An antibody Fv against a Magnetococcus UPF0033 domain-containing protein

Target sequence: MTTQFALDHITPDHSVDASNLLCPMPILKAESAMMEVKRGGVLEVRATDRGITKDLPAWSDVNGHQFLGFKEEGNLFIGLVRKG

Starting Fv: VH: EVQLQESGPSLVKPSQTLSLTCSVTGDSESIDRSSWIRKFPGNKLEYMGYIRDSGSTNYHPSLKSRISITRDTSKNQYYLQLNSVTTEDTATYYCASGPDDVWGAGTTVTVSS VL: DIVLTQSPATLSVTPGDSVSLSCRASQSDSRFRHWYQQKSHESPRLLIKYAIALLSGIPSRFSGSGSGTDFTLSINSVETEDFGMYFCQQLDSGRRTFGGGTKLEIK

The site on this UPF0033 protein centred on two helical stretches, one carrying Ile27, Leu28, Glu31 and Met35, the other Ala58, Trp59, Val62 and Asn63. Loops contributed Pro24, Arg39, Gly64, His65, Lys83 and Gly84. All structures and outcomes here were computed, with no binding measurements involved. Numbering is sequential along each chain; antibody residues are marked heavy or light, and unmarked residues are the target's. Each variant was built on and compared with the best design so far, the working design.

The first variant was heavy R52K + light F32M. Heavy Arg52 grazed Asn63, His65 and Gly84, while light Phe32 lay against Ala58, Trp59 and Val62. The pair was predicted to be tolerated, without gain, and was not kept. The lysine hydrogen-bonded to the Gly84 backbone and the methionine lost Trp59, changes that may have cancelled.

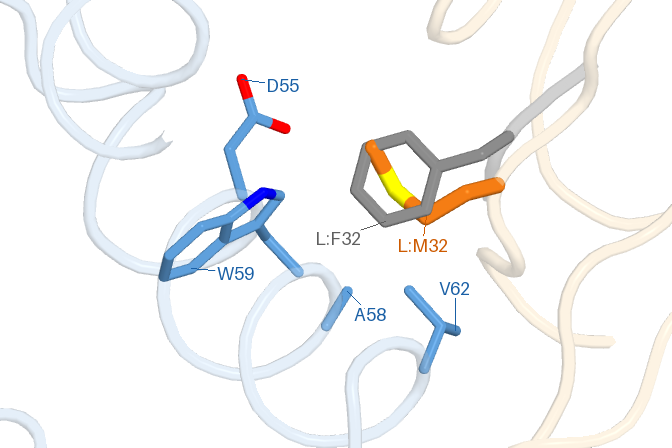
Light F32M by Ala58, Trp59 and Val62, with the old side chain gray, the new one orange and target residues blue. Throughout, dashed lines are the polar contacts of just the one model drawn; only those that persist from model to model count as bonds in the text.

Light R31M + F32E replaced the same phenylalanine and its neighbour, which rested on Ala58. The predicted loss was large, and the complex could not be modelled reliably. A carboxylate probably sat poorly on this nonpolar patch, though losing the arginine may also have mattered.

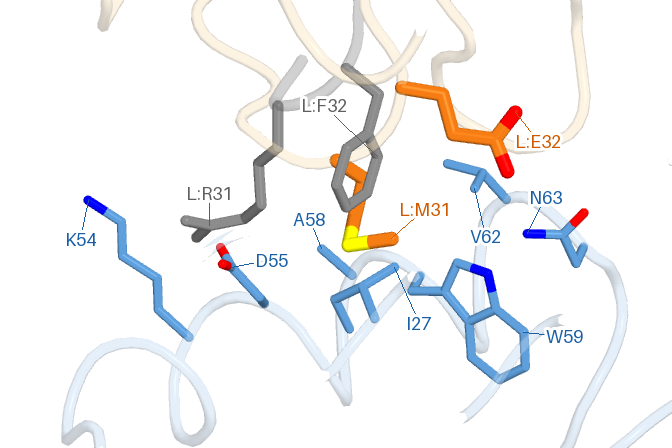
Light R31M + F32E, laid onto the earlier pose by Ala58, Trp59 and Val62.

Heavy R52D + light Y50K changed the loosely engaged arginine and a tyrosine that contacted Ile27, Leu28, Glu31 and Trp59, hydrogen-bonding to the last two. This was predicted to be severely damaging, with no dependable binding mode. Lysine could complement Glu31 in charge, but presumably could not replace the ring's broad surface.

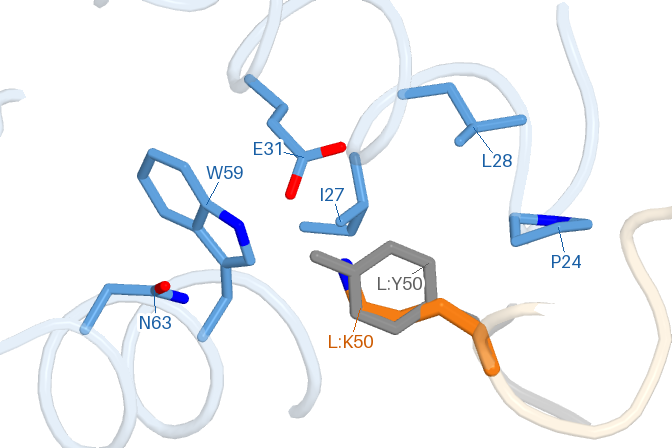
Light Y50K, laid onto the earlier pose by Ile27, Leu28, Glu31 and Trp59.

Light Y50W + A53I enlarged both that tyrosine and an alanine touching Leu28. A large predicted loss followed, and the Fv's placement became uncertain. Crowding and the missing hydroxyl were both plausible causes.

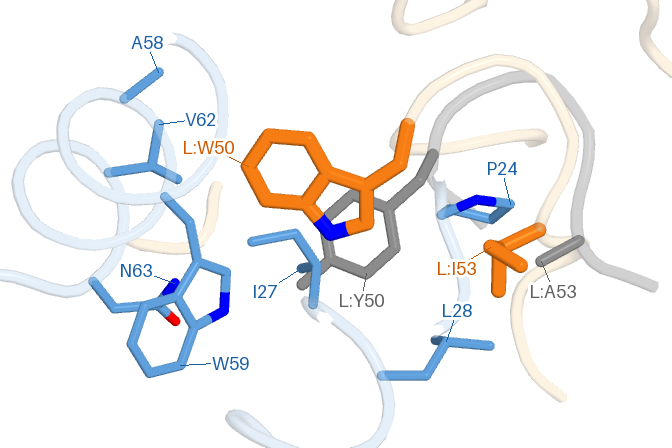
Light Y50W + A53I near Pro24, Ile27, Leu28 and Trp59.

Heavy R52K + light L91V combined the earlier lysine with a shortening of the leucine on Val62. It was predicted to be advantageous and became the working design. Heavy Lys52 hydrogen-bonded to the Asn63 backbone, and light Val91 still touched Val62. Either the new bond or a neater hydrophobic fit could have helped.

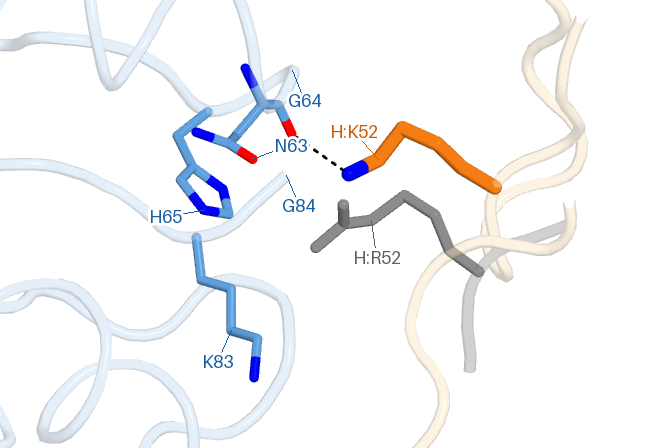
Heavy R52K near Asn63, Gly64, His65 and Gly84.

Next, heavy P99Y + light V91I replaced a CDR-H3 proline lying on Met35 and the valine on Val62. The result was a predicted gain, and both mutations were carried forward. Heavy Tyr99 spread across Glu31, Met35, Trp59 and Asn63 and hydrogen-bonded to His65, while light Ile91 kept Val62. Elsewhere, heavy Arg33 moved its hydrogen bond from the Asn63 side chain to the backbone, which heavy Lys52 released. A ring bridging both helices seemed the likeliest benefit, although it was not tested alone.

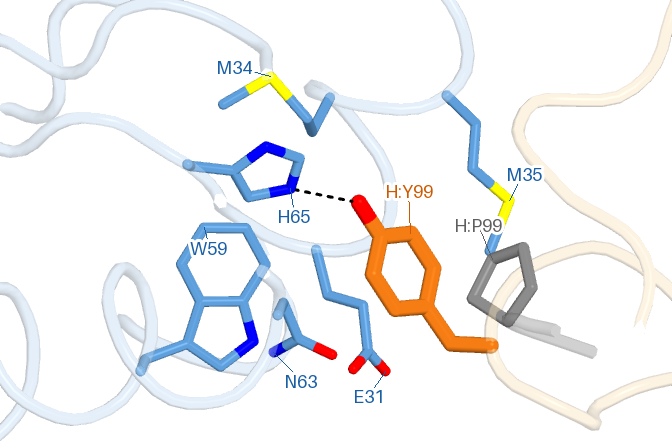
Heavy P99Y among Glu31, Met35, Trp59, Asn63 and His65.

Heavy K52T + heavy D53Q + light I91V followed. The lysine now bonded to the Gly64 backbone and leaned on Gly84, the aspartate just reached Arg39, and the isoleucine sat on Val62. Predicted to be advantageous, this variant became the working design. Heavy Gln53 lay along Arg39 and hydrogen-bonded to Lys83, and light Val91 retained Val62. Heavy Thr52 made little contact, but heavy Tyr50 gained packing against Asn63 and bonds to the Val62 and Gly64 backbone. The smaller threonine may have let that tyrosine settle in.

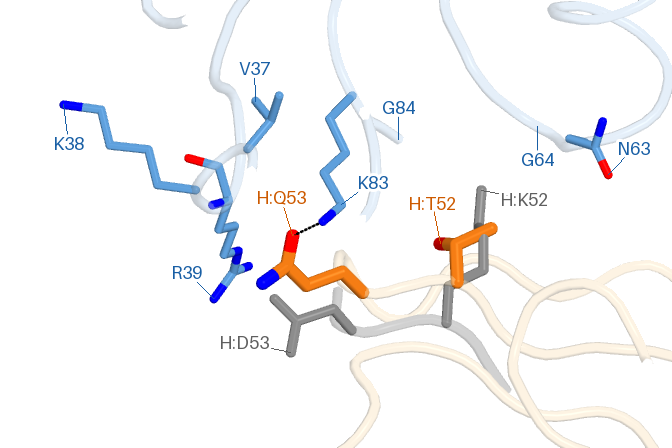
Heavy K52T + D53Q near Arg39, Asn63, Gly64 and Lys83.

Heavy R33T + light F32M altered the arginine that held Asn63 and the ring covering Ala58, Trp59 and Val62. The predicted loss was large, and no trustworthy pose emerged. Since light F32M had once been tolerated, suspicion fell on losing the arginine, but the background had changed too.

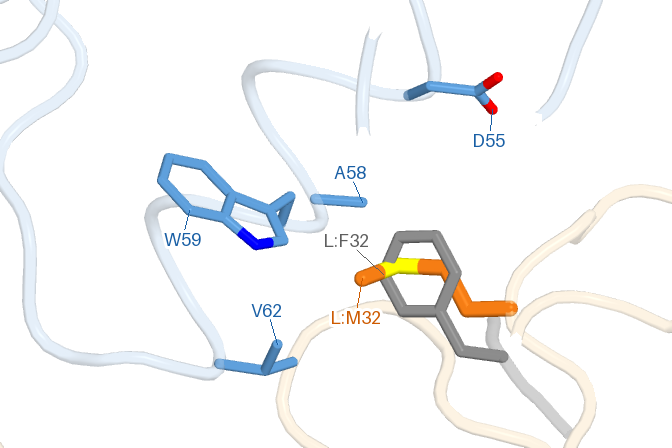
Light F32M beside Asp55, Ala58, Trp59 and Val62.

In heavy D32N + Q53Y, the outgoing aspartate formed a salt bridge with Lys83, and the glutamine engaged Arg39 and Lys83. The pair was predicted to be strongly damaging. The asparagine still touched Lys83 and the tyrosine Arg39, but both polar links to Lys83 vanished, and heavy Arg33 and heavy Tyr50 lost contacts with Asn63. Packing alone apparently could not replace charge pairing and hydrogen bonding.

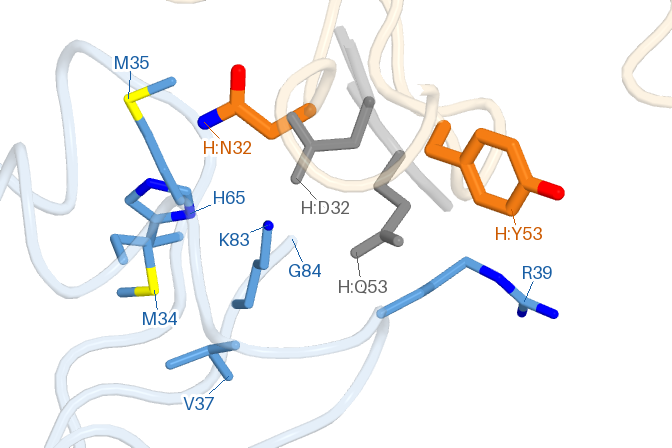
Heavy D32N + Q53Y near Arg39, His65 and Lys83.

Heavy T52K + light F32M exchanged the threonine skimming Asn63, Gly64 and Gly84, along with the phenylalanine over Trp59. It brought a large predicted loss and an ill-defined complex. The same lysine and methionine had been tolerated in the starting design, so their effect probably depended on the surrounding mutations; the contacts did not show how.

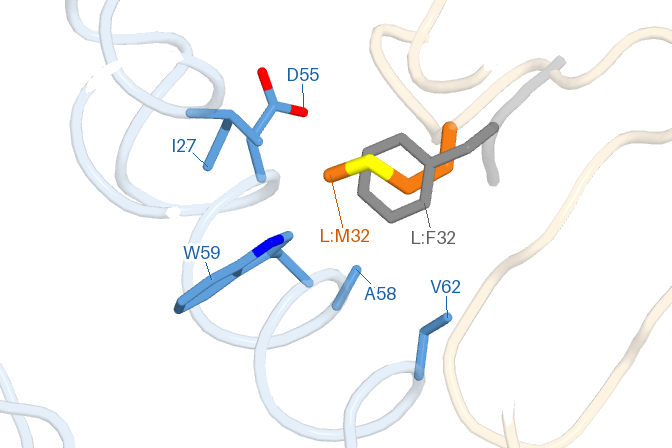
Light F32M near Ile27, Ala58, Trp59 and Val62.

Heavy Y99F + light R31Y + light S93Q removed the hydroxyl from the tyrosine bonded to His65, and replaced the arginine on Ala58 and a serine brushing Asp61 and Val62. Together they were predicted to be severely damaging, leaving the docking unresolved. Loss of the His65 bond was one candidate, inseparable from the two light-chain changes.

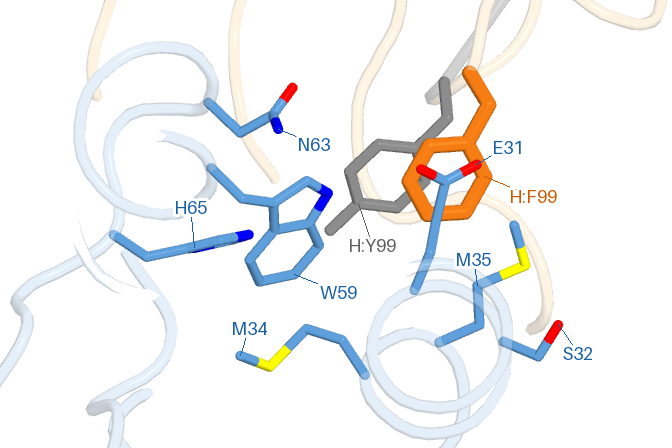
Heavy Y99F, laid onto the earlier pose by Met35, Trp59 and His65.

Heavy Y50I + light Y50V exchanged two tyrosines, the heavy one lying along Val62 to Gly64, the light one touching Pro24, Ile27 and Leu28 and bonding to Glu31 and Trp59. A large loss was predicted, with no reliable arrangement of the partners. Short aliphatic side chains cannot make those hydrogen bonds and probably lacked the reach as well.

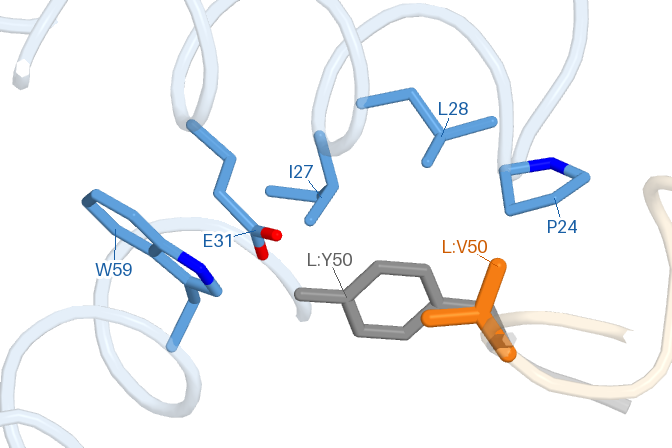
Light Y50V, laid onto the earlier pose by Pro24, Ile27, Glu31 and Trp59.

Heavy I31V + heavy Q53Y + light F32M changed an isoleucine without persistent target contact, the glutamine at Arg39 and Lys83, and the phenylalanine over Trp59. This was predicted to be damaging. Heavy Tyr53 kept Arg39 but made no bond to Lys83, and neither light Met32 nor light Tyr50 packed against Trp59. Either deficit could have contributed.

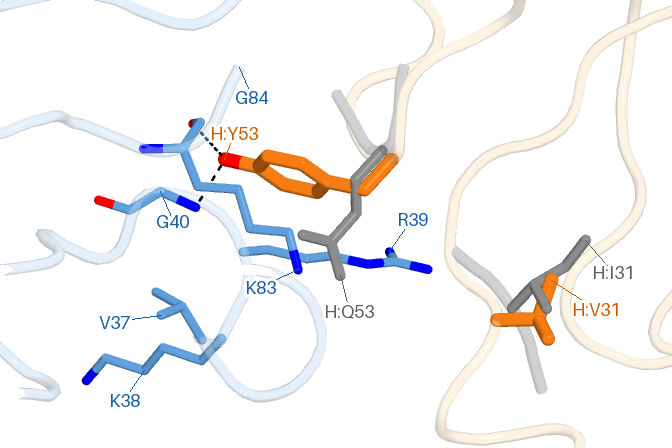
Heavy I31V + Q53Y near Val37, Arg39 and Lys83.

Heavy Y99G + light G94S took away the ring spanning both helices and added a side chain where a glycine made no lasting contact. The predicted loss was large. Neither new residue engaged the target steadily, heavy Asp32 lost its salt bridge, and heavy Arg33 shifted from the Asn63 backbone to its side chain. The missing ring most likely left a gap and unsettled its neighbours.

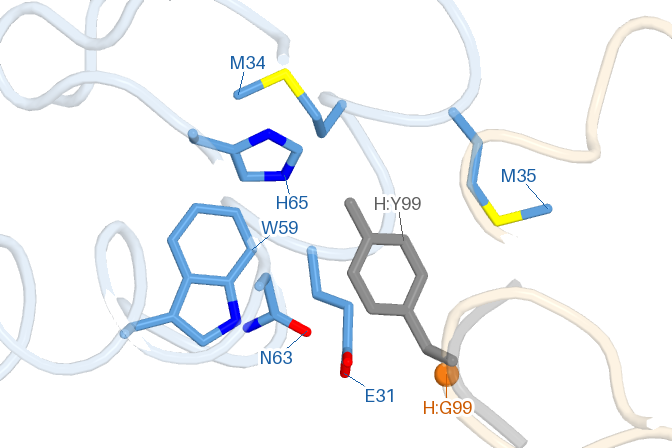
Heavy Y99G among Glu31, Met35, Trp59 and His65.

Heavy Y50D + light S93D + light R96G replaced the tyrosine along Val62 to Gly64, the serine near Asp61, and an arginine bonded to Asn63 and the Val62 backbone. The variant was predicted to be highly damaging and could not be placed with confidence. It probably suffered from losing hydrogen-bond donors while adding negative charge near Asp61.

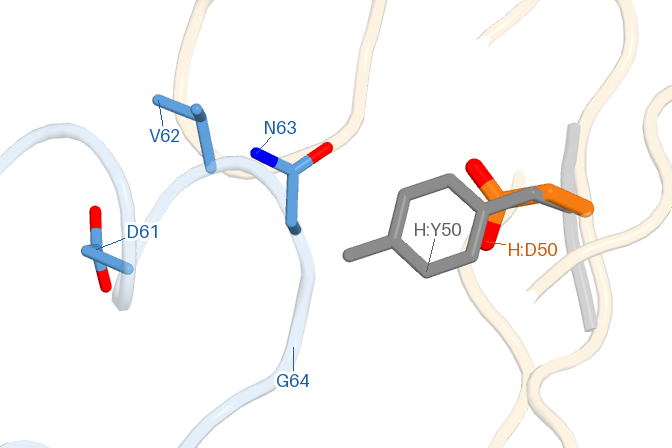
Heavy Y50D, laid onto the earlier pose by Asp61, Val62, Asn63 and Gly64.

Heavy T52S + Q53V trimmed the lightly engaged threonine and the glutamine that reached Arg39 and Lys83. The outcome was a predicted loss. Heavy Ser52 and heavy Ser54 bonded to the Gly84 backbone, and heavy Val53 touched Arg39 and Lys83 without a hydrogen bond. Meanwhile heavy Arg33 and heavy Tyr50 lost packing against Asn63, and the latter its bond to Val62. Gains at Gly84 apparently did not repay these losses.

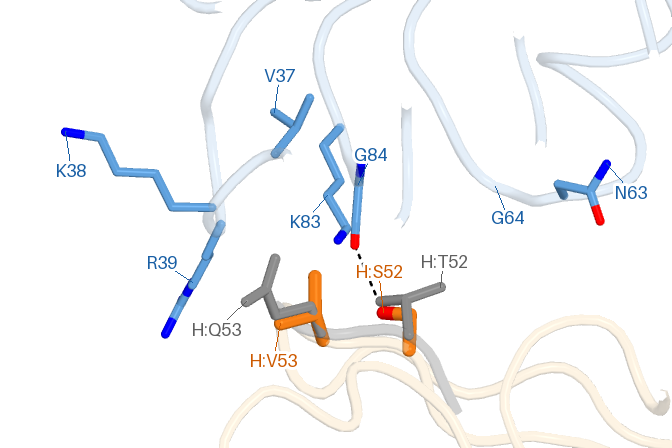
Heavy T52S + Q53V near Arg39, Asn63, Lys83 and Gly84.

The best design overall was the seventh variant, a large predicted gain over the start, with a confidently modelled interface. It differed from the start by heavy R52T + heavy D53Q + heavy P99Y + light L91V.

Final Fv: VH: EVQLQESGPSLVKPSQTLSLTCSVTGDSESIDRSSWIRKFPGNKLEYMGYITQSGSTNYHPSLKSRISITRDTSKNQYYLQLNSVTTEDTATYYCASGYDDVWGAGTTVTVSS VL: DIVLTQSPATLSVTPGDSVSLSCRASQSDSRFRHWYQQKSHESPRLLIKYAIALLSGIPSRFSGSGSGTDFTLSINSVETEDFGMYFCQQVDSGRRTFGGGTKLEIK

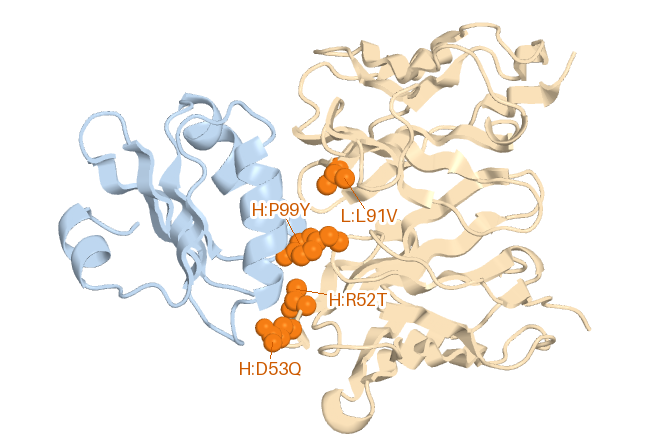
The final complex, with the target pale blue, the Fv pale orange and side chains that differ from the start as orange spheres.

The predictions favored aromatic cover around Trp59: tyrosines at heavy 99 and light 50, each packing and hydrogen-bonding, and phenylalanine at light 32, with a branched aliphatic residue at light 91 on Val62. They also favored donors for the Val62 to Gly64 backbone, supplied by heavy Arg33, heavy Tyr50 and light Arg96, and polar partners for Lys83 in heavy Asp32 and heavy Gln53, beside a compact heavy Thr52. Because mutations always came in groups, these individual preferences remained inferences. What the predictions disfavored was replacing the interface tyrosines, putting charge on the nonpolar patch, stripping donors from the target's backbone, or trading the bonds to Lys83 for packing alone.